The target was a heavy metal transport/detoxification protein from Pseudomonadota: MQLTIDVENIKCGGCAGSIKKGLSEDPRVQSVEVDVAEGRVSVEAGEDIRAELVARLTKLGYPEKGSVEGMQALKAKAKSFVSCAVGRMGDDK

The starting design was a minibinder of 91 residues: SLERAARRVFAIPDREERETNTVNLLIEGPDAIVPVVARFAIANGYARSYARLFRMNIDMLEADGEDSIYVRRYLRRLRLAVRLLRRALNQ

A model of the two together, with the target as the first chain:
Amino acid sequence: MQLTIDVENIKCGGCAGSIKKGLSEDPRVQSVEVDVAEGRVSVEAGEDIRAELVARLTKLGYPEKGSVEGMQALKAKAKSFVSCAVGRMGDDK
Amino acid sequence: SLERAARRVFAIPDREERETNTVNLLIEGPDAIVPVVARFAIANGYARSYARLFRMNIDMLEADGEDSIYVRRYLRRLRLAVRLLRRALNQ
């Protein structure tokens, strides 16, 4: 079945890979597609795991659109920037 | 205390977790956390990498264009942190 989640904070194409990897760790996930322009994550899954996928995306810094506001929304956005930065930057030093 | 909070964050061995907790300190804490974070980053040898991290956050927030009191405060803190870290790197 196809599960579609509209999320915040997908700003760079490189971060699409992190989402795909993070969601694919669940063996019930058969495929993941990320539409960067629309901010949309589409998952083919063997069962209805939408709530688990939303929770996982939130932990990764990509909460469902409208689910967070204010300071919590900023924290999620900043977390997604850290993930992008770690993937692009080399040494800690 | 602010120093205890920073010490706990900078003791985190995983880089992504440590940096996430660092930006959370800058978002949630008082203005006084900024020089403390900078000092701990310098002491741990992270001045260059944290300056790059904070500059990237600034650039992405400016490109995003969202304007809120939380974003304005965070940007101000990031810019101060970058200034402190770059000053140390020029020493």
């Amino acid at each position: 079945m196809q599960l579609t989640i509209d999320v915040e904070n997908i700003k760079c194409g490189g971060c699409a890979g992190s989402i795909k990897k993070g969601l694919s760790e669940d063996p019930r996930v058969q495929s993941v597609e990320v539409d960067v322009a629309e901010g949309r994550v589409s998952v083919e899954a063997g069962e209805d795991i939408r709530a688990e996928l939303v929770a996982r995306l939130t932990k990764l810094g990509y909460p469902e659109k409208g689910s967070v506001e204010g300071m919590q929304a900023l924290k999620a956005k900043a977390k997604s920037f850290v993930s992008c930065a770690v993937g692009r930057m080399g040494d800690d030093k | 205390s602010l120093e205890r909070a920073a010490r706990r964050v900078f003791a985190i061995p995983d880089r992504e977790e440590r940096e996430t907790n660092t930006v959370n300190l800058l978002i949630e804490g008082p203005d006084a956390i900024v020089p403390v974070v900078a000092r701990f980053a310098i002491a741990n040898g992270y001045a260059r990498s944290y300056a790059r991290l904070f500059r990237m956050n600034i650039d992405m927030l400016e490109a995003d264009g969202e304007d809120s009191i939380y974003v304005r405060r965070y940007l101000r803190r990031l810019r101060l942190a970058v200034r402190l870290l770059r000053r140390a790197l020029n020493q």

The site lay mainly along the target's C-terminal helical stretch and the tail beyond it. There the target offered a nonpolar surface of M71, L74, A78, F81, V82, A85, V86 and M89, bordered by the lysines K11, K75, K77 and K79, with the acidic D92 in the tail. The binder faced it chiefly with helices 2, 4 and 5. Nothing here was measured; every structure and outcome is a computed prediction. Each mutant was compared with the parent sequence, meaning the best design up to that point.

## E66D and Y70A

The double replacement E66D and Y70A was disfavored by the calculation and dropped. Binder loop residue E66 had formed a salt bridge with target K77, which the shorter aspartate scarcely reached. On helix 5, Y70 had rested against target G70 and M71, whereas alanine only grazed target L74, a residue now also met by binder V71. Either shortening could have been responsible.

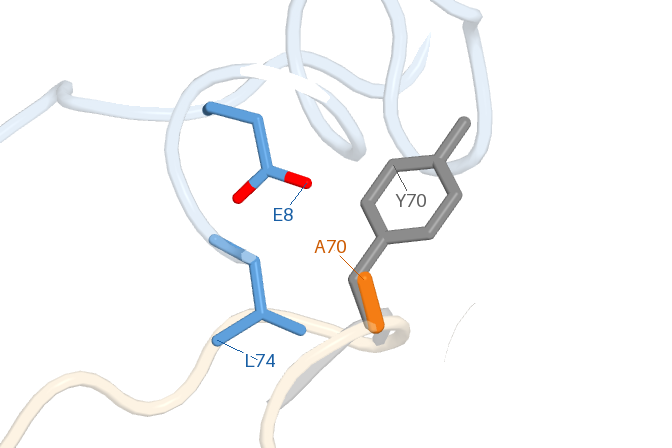
Y70A near target E8 and L74, with the old binder laid onto the new pose, the old side chain gray, the new one orange and target residues blue. In every panel, a dashed line is a polar contact in that particular model; only those that persist from model to model count as bonds in the text.

## E28I and Y46M

With E28I and Y46M, predicted binding was reduced, and the parent sequence stayed. On helix 2, E28 had lain against target K75 and paired with its charge; on helix 4, Y46 had contacted target D92. Neither new side chain could be placed reliably, so loss of the salt bridge was only a possible explanation.

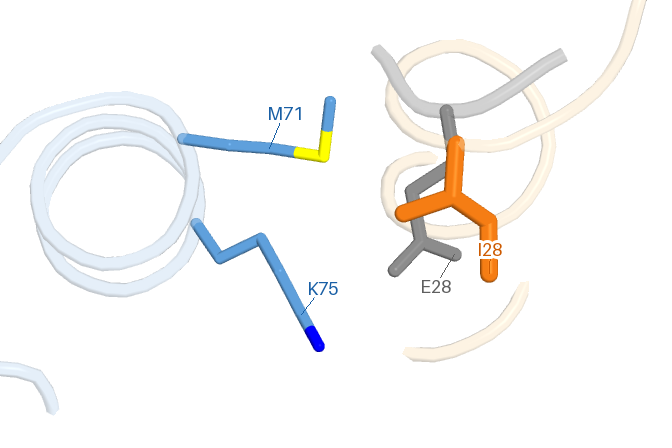
E28I with target M71 and K75.

## E16H

E16H left predicted binding essentially unchanged and was not kept. Like glutamate, histidine at this helix 2 position hydrogen-bonded to target S83 and lay against S83 and V86. It also reached target V82, to no evident benefit. The negative charge therefore seemed dispensable.

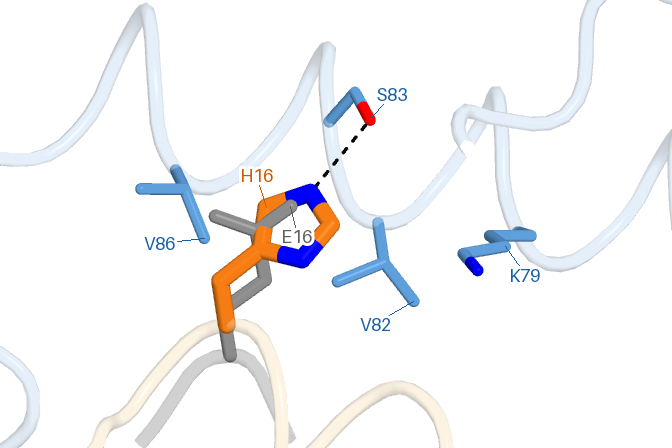
E16H beside target K79, V82, S83 and V86.

## G45D

The G45D mutant came out about level with the parent sequence and was set aside. The loop glycine had only brushed target D92 and K93, and aspartate found no lasting partner. Binder S49 lost its packing and hydrogen bond with target D92, suggesting that this attachment to the tail contributed little.

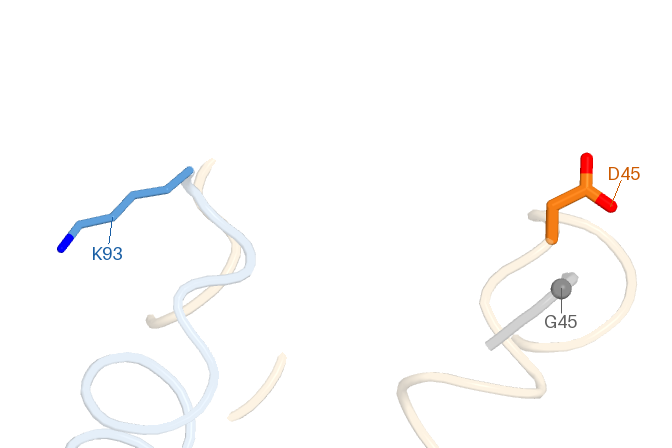
G45D near target K93.

## N57F

N57F came out ahead in the prediction and entered the parent sequence. Asparagine on helix 4 had touched target F81; phenylalanine contacted both F81 and A78. Nearby, binder L53 gained target F81 and M89, and binder M60 gained target K77, while binder R15, E19 and T20 lost packing against target V86, V82 and K79, respectively. A nonpolar ring probably suited this hydrophobic patch better than an amide, which is costly to remove from water without hydrogen-bond partners.

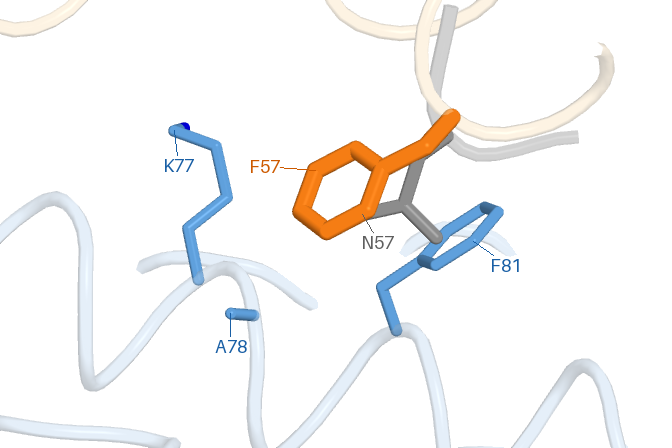
N57F with target K77, A78 and F81.

## L53M and Y70M

Together, L53M and Y70M came out behind and were discarded. At binder position 53, methionine kept target M89 but lost F81, and neighboring binder M56 lost target A85. Binder M70 preserved the contacts with target G70 and M71 and added L74, while binder R15 regained target V86. Poorer packing along helix 4 was a plausible cause, although the replacements were not tested separately.

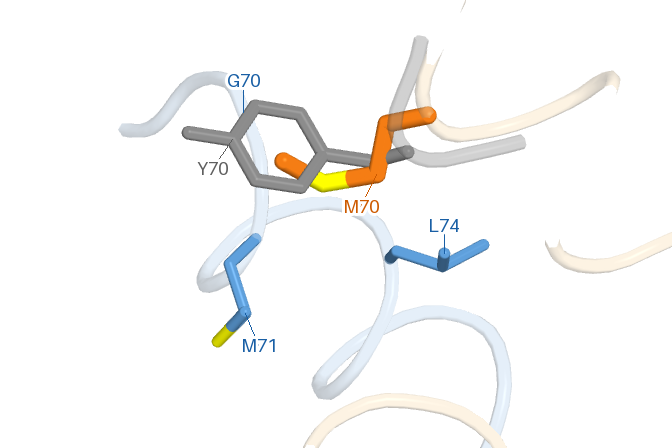
Y70M alongside target G70, M71 and L74.

## E16D and D64Q

The calculation showed no real preference for E16D with D64Q, and neither was adopted. Binder D16 kept the hydrogen bond to target S83, lost V86 and formed a salt bridge with K79. On helix 4, Q64 traded salt bridges with target K11 and K77 for a hydrogen bond to K77. Binder R15, T20 and L61 gained packing against target V86, K79 and K77, respectively, so gains may have offset losses.

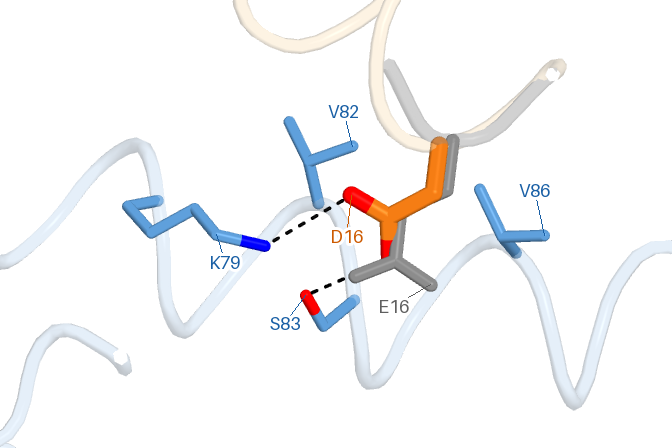
E16D near target K79, V82, S83 and V86.

## Y74M

Predicted binding was improved by Y74M, which was carried forward. Both side chains at this helix 5 position lay against target L74, and the only added contact was between binder T20 and target K79. Flexible methionine may have fitted the leucine more comfortably, but the contacts did not clearly explain the gain.

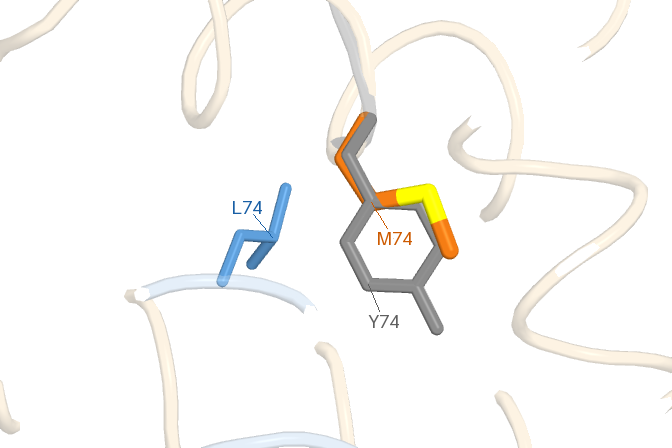
Binder Y74M beside target L74.

## M56L and M60F

The mutant carrying M56L and M60F was disfavored, leaving the parent sequence in place. On helix 4, L56 retained target F81 and M89 but no longer reached A85, while F60 met target K11, K77 and F81 as methionine had. Binder E16 lost its hydrogen bond to target S83, and binder T20 lost target K79. Target D92 gained a salt bridge from binder R15 but also came near the like charge of binder E19. The cost could not be assigned to either replacement.

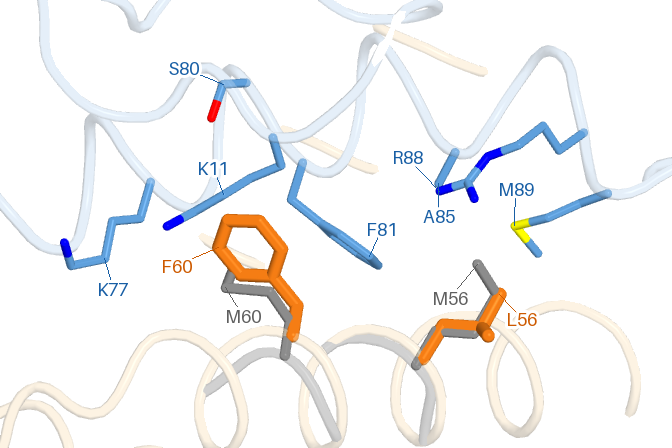
M60F and M56L with target K11, K77, S80, F81, A85, R88 and M89.

## E16W and M56F

E16W with M56F came out far behind in the prediction and was rejected. Tryptophan lay across target K79, V82 and S83, without the salt bridge to K79 or hydrogen bond to S83 that glutamate made in this parent. Binder F56 kept target F81 and A85 but exchanged M89 for C84 and R88. Binder L53 lost target F81 and M89, and binder M60 lost target K77. The added bulk of one or both rings may have disturbed the central packing.

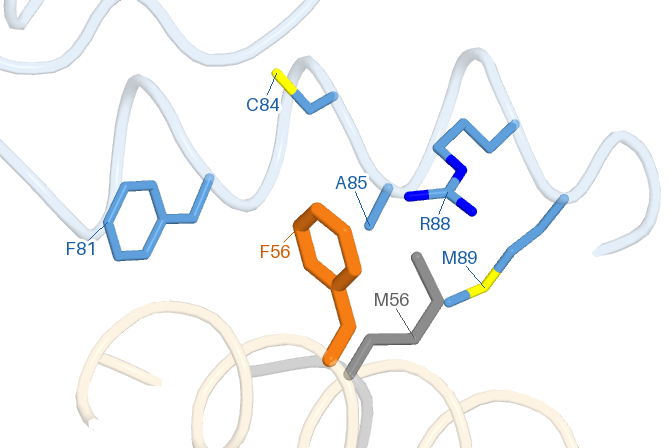
M56F among target F81, C84, A85, R88 and M89.

## L61R

L61R reduced predicted binding and was not retained. The helix 4 leucine had made only glancing contact with target L74 and K77, whereas arginine brought its positive charge against K77. Binder D64 lost its salt bridges to target K11 and K77, and binder M60 also lost that K77 contact. Repulsion and broken charge pairing probably outweighed new packing by binder N24, E28 and F57.

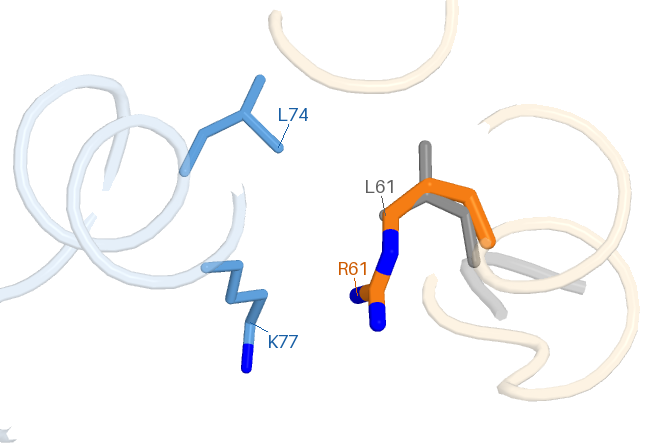
L61R with target L74 and K77.

## E19Y

Predicted binding was about the same with E19Y, so the parent sequence stood. Glutamate on helix 2 had hardly reached target V82 and V86. Tyrosine covered both, extended to target M89 and hydrogen-bonded to D92. Binder R48 also gained target K93 and binder R52 bonded to the backbone of target R88, while binder T20 lost target K79. The contacts did not explain why this fuller interface brought no advantage.

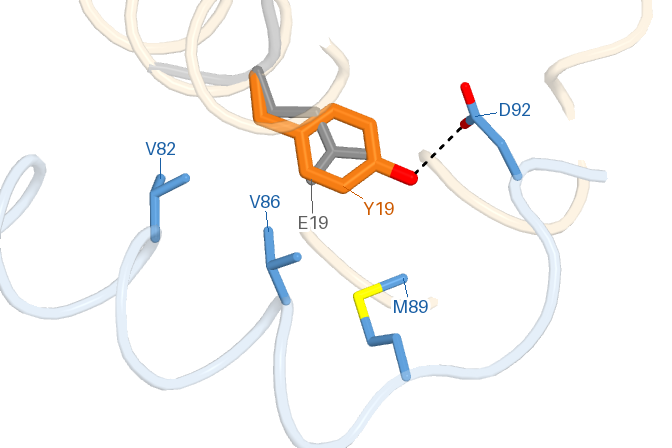
E19Y with target V82, V86, M89 and D92.

## P30D and M60R

The combination of P30D and M60R was favored by the calculation, and both joined the parent sequence. Binder loop position 30 had no persistent target contact before or after. Binder R60 lost target F81 but still lay against K11 and K77, despite being close to the like charge of K11. Target K77 gained packing from binder F57 and a salt bridge from binder E66. Those gains may have outweighed the repulsion, though an effect of D30 on the binder itself could not be excluded.

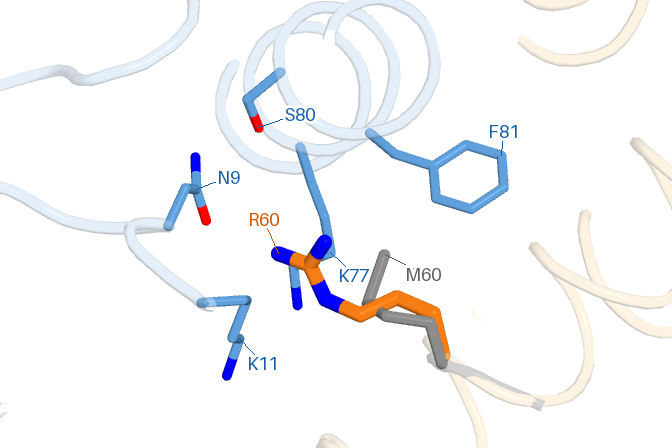
M60R near target N9, K11, K77, S80 and F81.

## F57Y

F57Y greatly reduced predicted binding, and phenylalanine was kept. Tyrosine preserved the packing against target K77, A78 and F81 and added hydrogen bonds to the backbone of target L74 and A78; binder N24 also gained target K75. Those bonds may not have repaid the cost of accommodating a hydroxyl and stripping it of water. Since asparagine had also fared worse than phenylalanine, the position appeared to prefer a wholly nonpolar side chain.

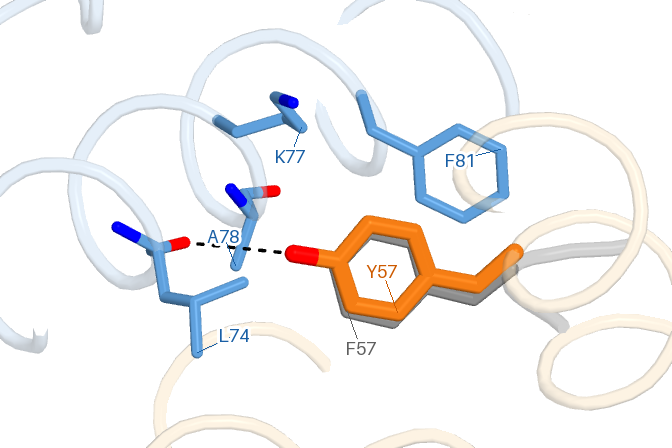
F57Y beside target L74, K77, A78 and F81.

## E19Y and E28D

Pairing E19Y with E28D left the prediction roughly level, and neither was carried forward. Binder Y19 again contacted target V82, V86 and M89 and hydrogen-bonded to D92. The shorter binder D28 stopped packing against target K75 but kept the salt bridge. Since E19Y alone had been neutral in an earlier parent, either acid seemed adequate at position 28.

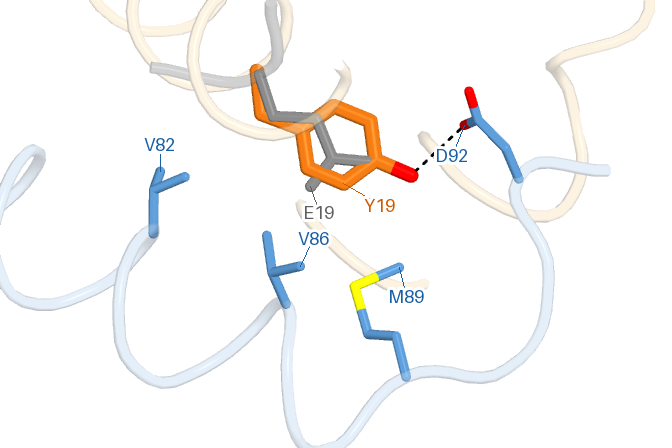
E19Y in the double mutant, with target V82, V86, M89 and D92.

## A41I

A41I made no appreciable difference to predicted binding and was not adopted. Neither alanine nor isoleucine at this helix 3 position made sustained contact with the target, consistent with a location outside the interface.

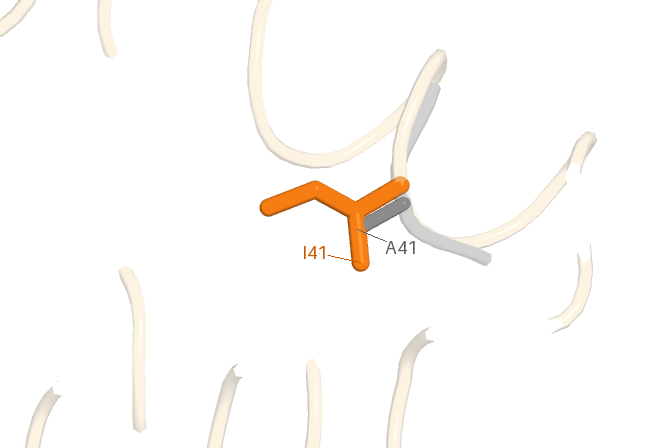
A41I, with no target residue close enough to be drawn.

## The resulting design

The best design carried P30D, N57F, M60R and Y74M: SLERAARRVFAIPDREERETNTVNLLIEGDDAIVPVVARFAIANGYARSYARLFRMFIDRLEADGEDSIYVRRMLRRLRLAVRLLRRALNQ

It came out far ahead of the starting design in the prediction, and its interface was modelled with confidence.

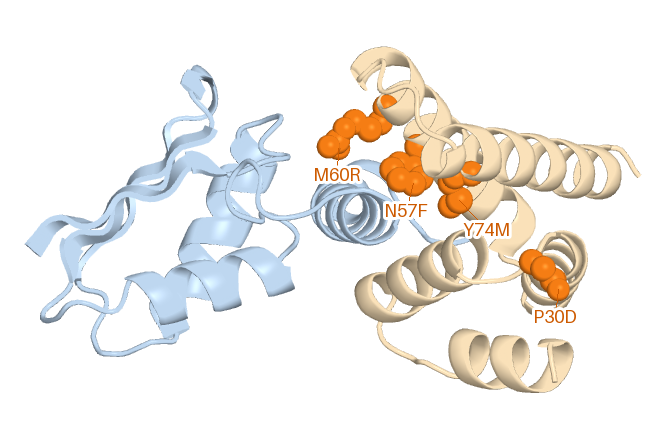
The whole final complex, with the target pale blue, the binder pale orange and side chains that differ from the start as orange spheres.

The predictions favored a nonpolar center on binder helix 4, with F57 against target K77, A78 and F81, and binder L53 and M56 covering target F81 and M89. On helix 5, methionine was preferred to tyrosine at position 74, opposite target L74, while binder Y70 and, from helix 2, I27 covered target M71. Around this center, the favored design placed acids opposite lysines: binder E28 at target K75, and binder D64 and E66 at target K77. Binder R60, favored together with D30, lay along target K11 and K77. Binder position 16 tolerated several side chains that hydrogen-bonded to target S83, and binder R15, R18, Y46 and S49 held the target's tail around D92.

The clearest things to avoid, by the calculation, were a polar group at binder position 57 and arginine at 61. Mutants that changed binder L53, M56 or Y70, or put nonpolar residues at 16 or 28, also fell behind, though always as double replacements. Extra contacts from binder position 19 brought no predicted gain, whereas matching the target's nonpolar center with a nonpolar ring did.